User: What chemical problem does this site on the host attachment protein from Sphingomonadales pose for a 72-residue minibinder?

The target: MKIAYGTILLVTDGSKTLMMRNEGDALYPELSVVAHREIDNPPNREQLADAPGVSFSSMGGARNSYQQTDIHRLQEDRFAMEAAEALAKAIDGNEADIIVVAPPATLHVLRDHYTSAIRKRLIAEVDKDLVKTPTAEILRLLTDWPHRS

The starting binder: NDDDEEDEEAFRYYQRQYRNQARYLQRAQAAGPSGPWGPPPFDGPLTEEDIEAHFRRVMPEDAARYFALLAR

Advisor: The site spreads over strands, loops and helices, mixing nonpolar side chains with charges and exposed backbone. A binder has to cover the greasy parts while giving partners to the polar groups it takes out of water. All structures and binding effects here are computed, and none is measured.

User: The first trial applies Y14R/Y24F/V58T/P60A to the starting design. What happens?

Advisor: Predicted binding is much weaker, and no reliable pose emerges. Beforehand, binder Tyr24 rests on target Val34 and binder Val58 on target His36, while binder Tyr14 and Pro60 only graze the target. Losing the tyrosine hydroxyl or making position 58 polar might hurt, but the mutations cannot be judged separately. The start remains the incumbent.

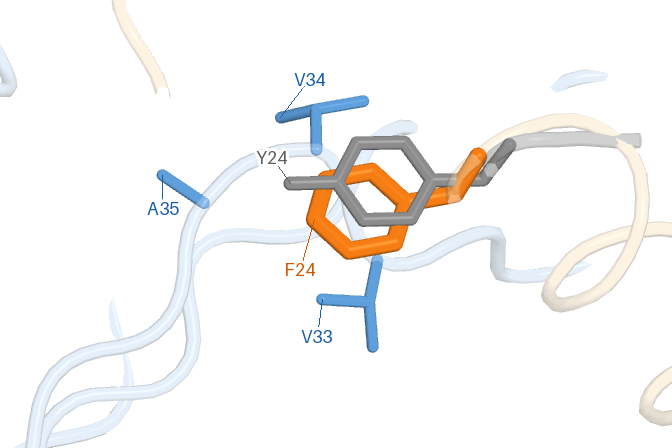
Y24F, laid onto the earlier pose, near target Val33, Val34 and Ala35, with the old side chain gray, the new one orange and target residues blue. These views use one predicted model apiece and draw its polar contacts as dashes; only those that persist from model to model count as bonds in the text.

User: What about R57K?

Advisor: It is superior by the score and becomes the incumbent. Binder Arg57 only brushes target Lys16 and His36, whereas the lysine forms a salt bridge with target Glu38. Binder Tyr24 also gains contact with target Val33 and Ala35 and a hydrogen bond to the His36 backbone, although binder Trp37 loses some contacts. The benefit may come from this resettling as well as from the charge pair.

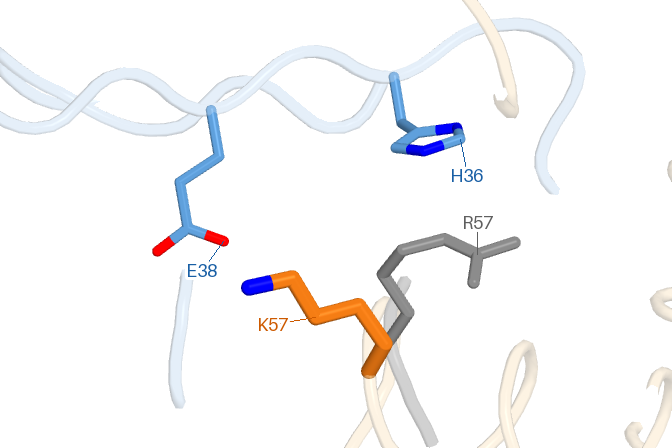
R57K with target His36 and Glu38.

User: And N1S?

Advisor: The score is essentially unchanged, so the incumbent stays. Neither asparagine nor serine at the binder's N-terminus makes lasting contact with the target.

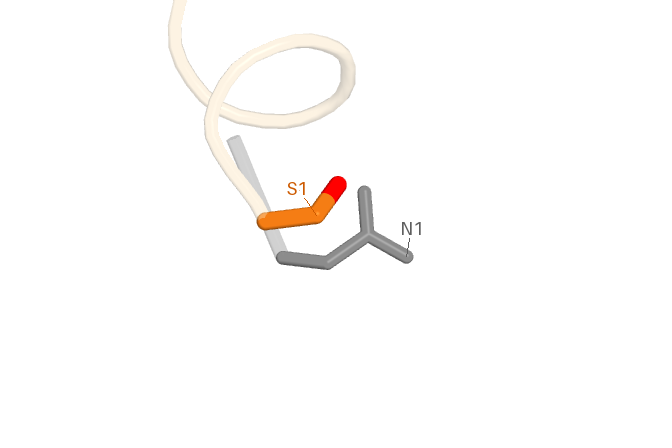
N1S, with no target residue close enough to draw.

User: How does Q21L/R27Y/P36W/E61W fare?

Advisor: It is far inferior by the score, with no dependable pose, and is dropped. In the incumbent, binder Gln21, Pro36 and Glu61 lie against target Val33, Arg37 and Pro134, respectively. The tryptophans may be too bulky, outweighing any relief from removing binder Arg27's positive charge near target Arg21, but no single mutation can be blamed.

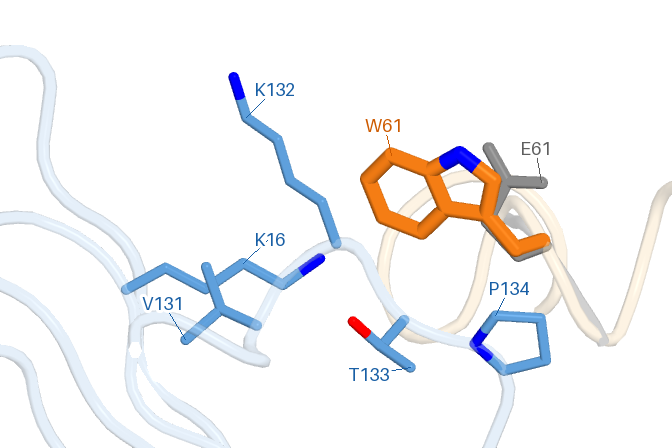
E61W with target Lys16, Val131, Lys132, Thr133 and Pro134.

User: What does D3E do?

Advisor: Predicted binding stays about level, and it is not kept. The binder side chain lengthens and keeps its charge, with no steady target partner either way.

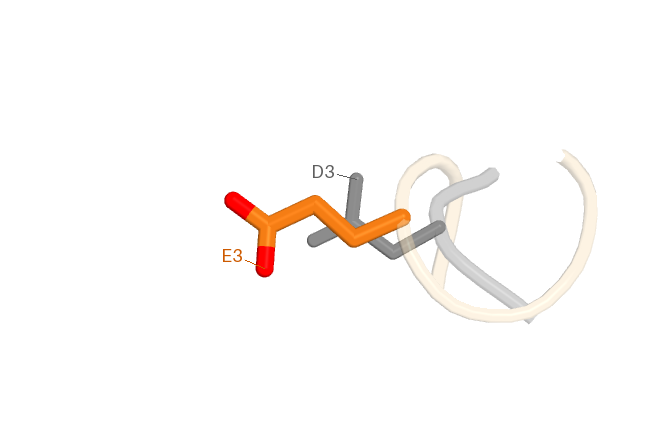
D3E, with no target residue near enough to show.

User: What comes of Q17R/E61K/D62E/R65Q?

Advisor: The set is predicted to diminish binding sharply and is discarded. Binder Arg17 keeps the glutamine's hydrogen bond to the target Leu31 backbone and adds one to Thr135. Binder Lys61 still touches target Pro134, and binder Glu62 retains the hydrogen bonds to target Thr135 but no longer nestles against it. Binder Gln65 loses the arginine's contacts with the target, and binder Tyr13 slips off target Ala136. A looser fit in this region is a plausible cause, though the effects are entangled.

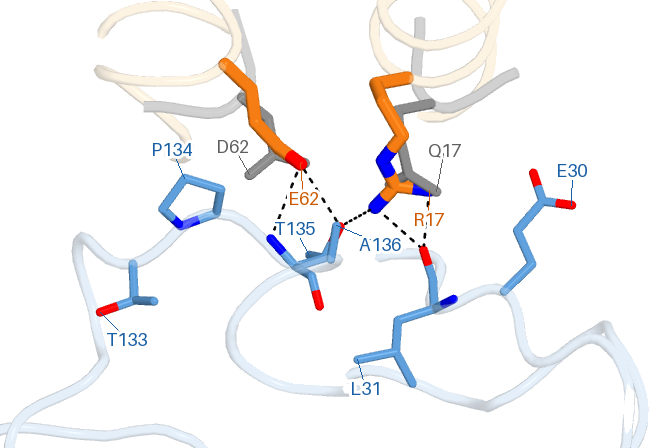
D62E and Q17R with target Glu30, Leu31, Thr133, Pro134, Thr135 and Ala136.

User: And E9A/Q21V/Q26E/V58I?

Advisor: Predicted binding is stronger, making this the incumbent. Binder Ile58 keeps the valine's backbone hydrogen bond to target Lys16 and its contact with His36, and its extra carbon reaches Leu18. Binder Val21 only skims target Val33, where glutamine sat more closely, and binder positions 9 and 26 stay off the interface. Better nonpolar filling at 58 is a reasonable guess, which this trial alone cannot establish.

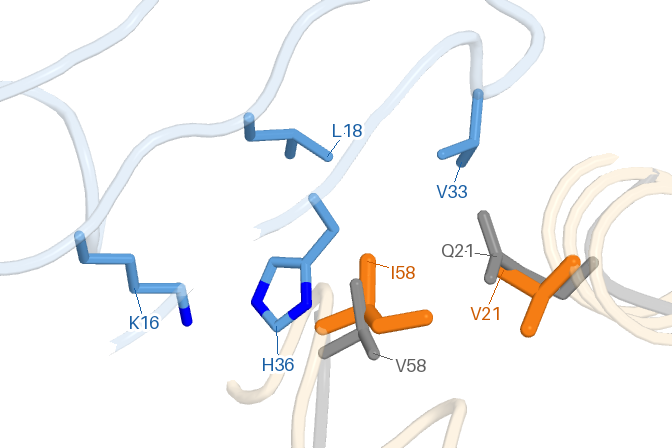
V58I and Q21V with target Lys16, Leu18, Val33 and His36.

User: What about R27I/K57T/I58R/E61Q?

Advisor: Predicted binding falls steeply, no trustworthy pose is found, and the incumbent stands. The replaced binder residues all had partners on the target: Arg27 the Val33 backbone, Lys57 and Ile58 both Lys16 and His36, and Glu61 Pro134. Arginine at 58 would put a charge beside target Leu18 and Lys16, which looks unfavorable, though the other mutations may contribute.

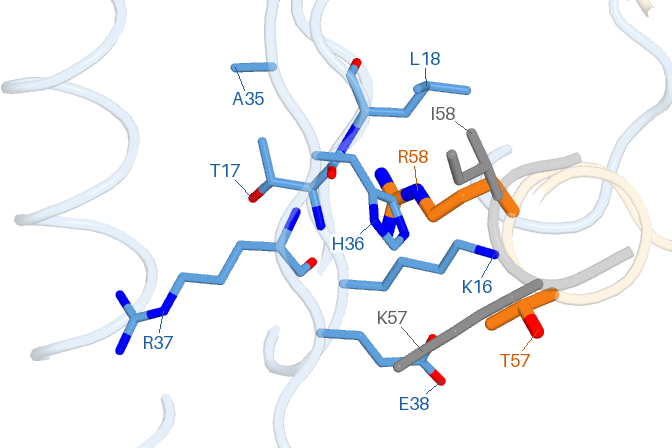
I58R and K57T, laid onto the earlier pose, with target Lys16, Thr17, Leu18, Ala35, His36, Arg37 and Glu38.

User: How does I58L compare?

Advisor: It is inferior by the score and is not adopted. The leucine still touches target Leu18 and His36 and adds Val33, but the backbone hydrogen bond to Lys16 disappears, as does binder Gln17's bond to target Thr135. The two side chains are isomers, so shape seems to matter beyond greasiness.

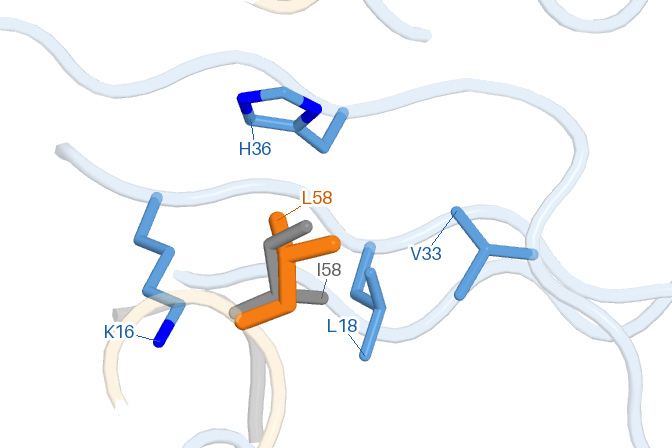
I58L with target Lys16, Leu18, Val33 and His36.

User: And P60I?

Advisor: This mutation is predicted to diminish binding, so proline stays. The proline hardly meets target Lys16, while isoleucine leans on both Lys16 and Lys132. However, binder Gln17 and Asn20 lose hydrogen bonds to target Thr135 and the Leu31 backbone. Proline may help set the start of the binder's third helix, and contact with flexible lysines may be poor compensation.

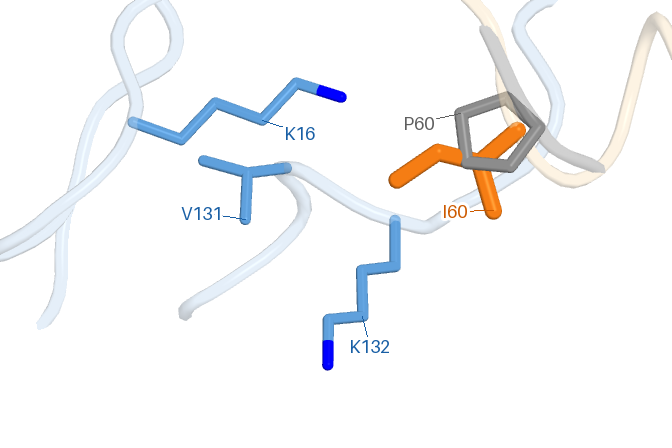
P60I with target Lys16, Val131 and Lys132.

User: What happens with Y24M?

Advisor: Predicted binding is far weaker, and tyrosine is retained. Methionine covers the same target stretch, Val33 to Ala35, and even reaches His36, but binder Asn20 loses its hydrogen bonds to target Glu30 and Leu31 while gaining one to Ser32. A rigid, flat ring probably seats the first helix on this strand better than a flexible chain does.

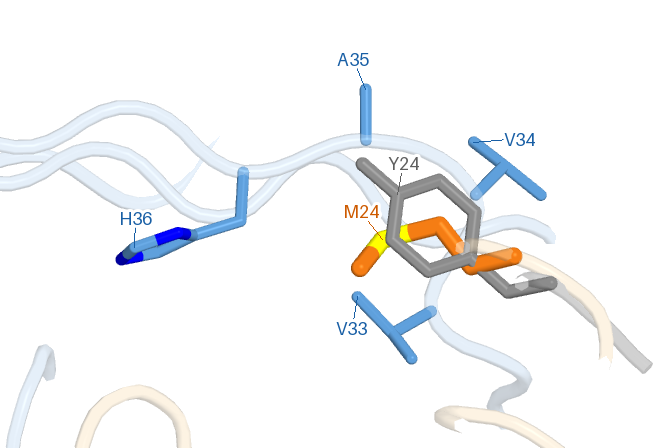
Y24M with target Val33, Val34, Ala35 and His36.

User: What about E49A?

Advisor: It makes no real difference to the score and is left out. This position in the binder's second helix has no persistent target contact with or without its charge.

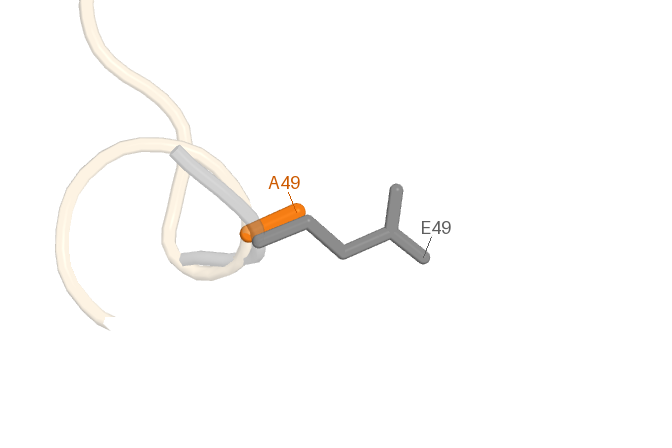
E49A, with no target residue within drawing range.

User: And M59F?

Advisor: The score holds roughly steady, so the incumbent keeps methionine. That residue touches target Leu18 and Thr135, whereas phenylalanine touches Leu18, Met20 and Val33. The ring suits this nonpolar patch, but binder Tyr13 loses its hydrogen bond to target Thr135, and such gains and losses may cancel.

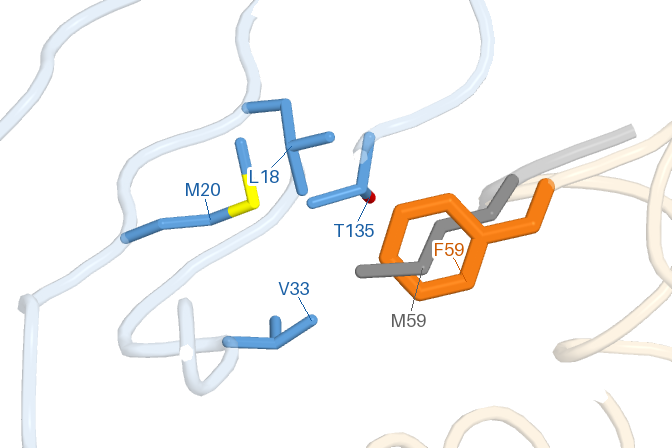
M59F with target Leu18, Met20, Val33 and Thr135.

User: How does N20Q/R27K turn out?

Advisor: The pair is predicted to boost binding and becomes the incumbent. Binder Asn20 hydrogen-bonds to target Glu30 and the Leu31 backbone. The longer glutamine stays against Ser32 but bonds to the Val33 backbone, taking over from binder Arg27, whose lysine replacement has no steady contact. Binder Arg16 now pairs with target Glu30 in place of binder Arg23, and binder Gln17 regains the target Leu31 backbone. This redistribution may suit the strand better, though neither mutation is tested alone here.

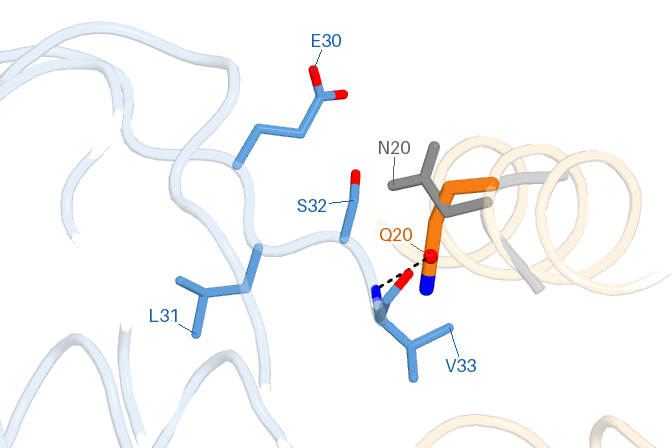
N20Q with target Glu30, Leu31, Ser32 and Val33.

User: What does A9E/Q20N/L46I/I58V do?

Advisor: It is inferior by the score, and the incumbent holds. Binder Asn20 returns to target Glu30 and Leu31, giving up the Val33 backbone, and binder Arg16 loses its salt bridge. Binder Val58 keeps target His36 but loses Val33 and the hydrogen bond to Lys16. Binder positions 9 and 46 make no lasting target contact, so suspicion falls on 20 and 58.

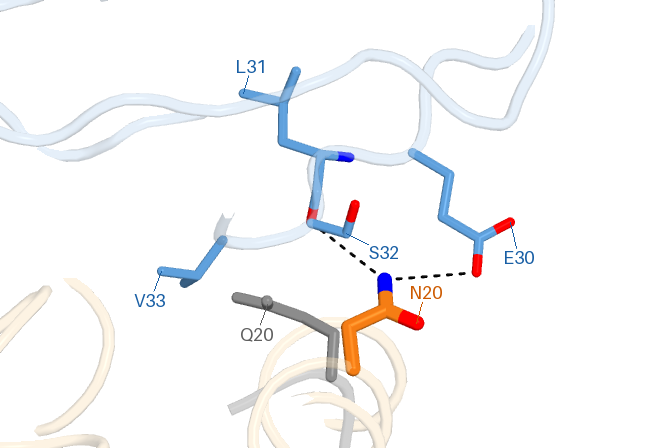
Q20N with target Glu30, Leu31, Ser32 and Val33.

User: And Q20N/I58V by themselves?

Advisor: Predicted binding is much weaker, so the pair is rejected. Binder Asn20 again trades the target Val33 backbone for that of Leu31. Binder Val58 keeps its bond to target Lys16 and touches Leu18 and His36, but not Val33. Binder Gly38 also loses its backbone hydrogen bond with target His36. The contacts do not clearly explain why this fares worse than the preceding set.

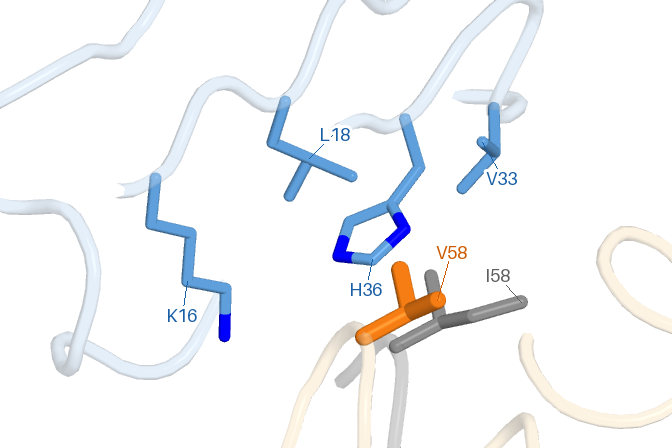
I58V with target Lys16, Leu18, Val33 and His36.

User: What about I58V alone?

Advisor: It is far inferior by the score, and isoleucine stays. The valine retains only target His36, losing Val33 and the bond to Lys16. Binder Arg16, Gln17 and Tyr24 also lose contacts with target Glu30, Leu31 and Ala35, respectively. With the mutation isolated, the inference is that isoleucine's extra carbon helps seat the wider interface.

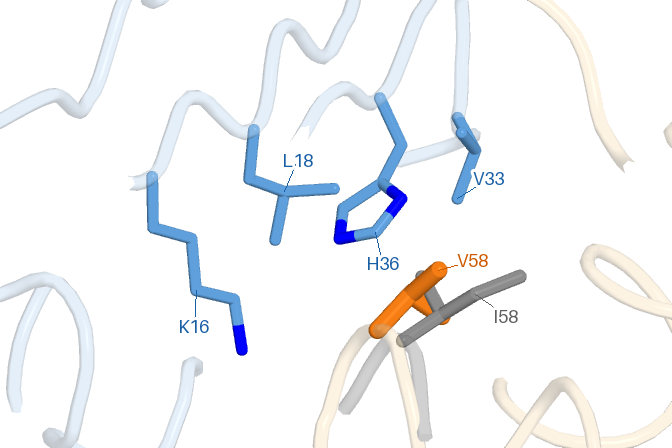
I58V with target Lys16, Leu18, Val33 and His36.

User: Which design is best overall?

Advisor: The incumbent carrying E9A/N20Q/Q21V/Q26E/R27K/R57K/V58I. Its predicted binding is much stronger than the starting design's, and its interface is modelled with confidence.

Its sequence: NDDDEEDEAAFRYYQRQYRQVARYLEKAQAAGPSGPWGPPPFDGPLTEEDIEAHFRKIMPEDAARYFALLAR

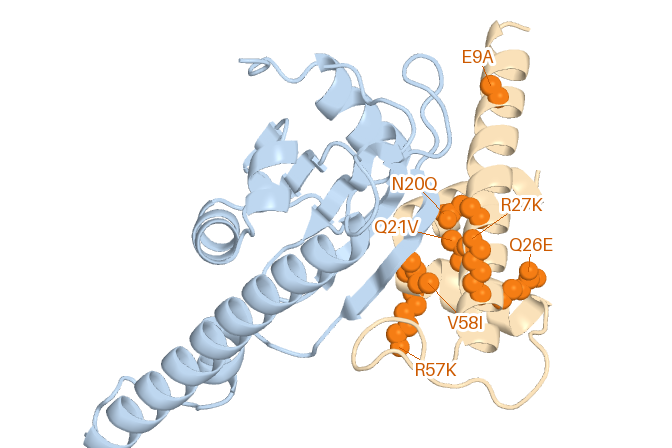
The whole final complex, with the target pale blue, the binder pale orange and side chains that differ from the start as orange spheres.

User: So what does this target want from a binder?

Advisor: The predictions favor a close nonpolar fit on the strands, surrounded by hydrogen bonds to the target's backbone. The clearest preferences are isoleucine at binder position 58, against target Val33 and His36, and tyrosine at 24, along target Val33 to Ala35. Lysine is preferred to arginine at 57, although its salt bridge does not persist in the final model. Position 59 accepts methionine or phenylalanine over target Leu18.

Along the strand edge, the favored binder pattern is Arg16 pairing with target Glu30, and Gln17 and Gln20 bonding to the target Leu31 and Val33 backbones, with Gln20 introduced alongside Lys27. Binder Trp37 lies among target Thr17, Ala35, Arg37, Ala83 and Ala86, while binder Gly38 bonds to the target His36 backbone. Binder Tyr13, Glu61, Asp62 and Arg65 hold target Pro134 to Ala136. These last two patches are supported by their modelled contacts, without single-mutation tests.

The predictions argue against valine or leucine at binder position 58, methionine at 24 and isoleucine in place of Pro60, and every set that alters Glu61 along with other interface residues fares badly. The swaps at binder positions 1, 3 and 49 offer no predicted gain.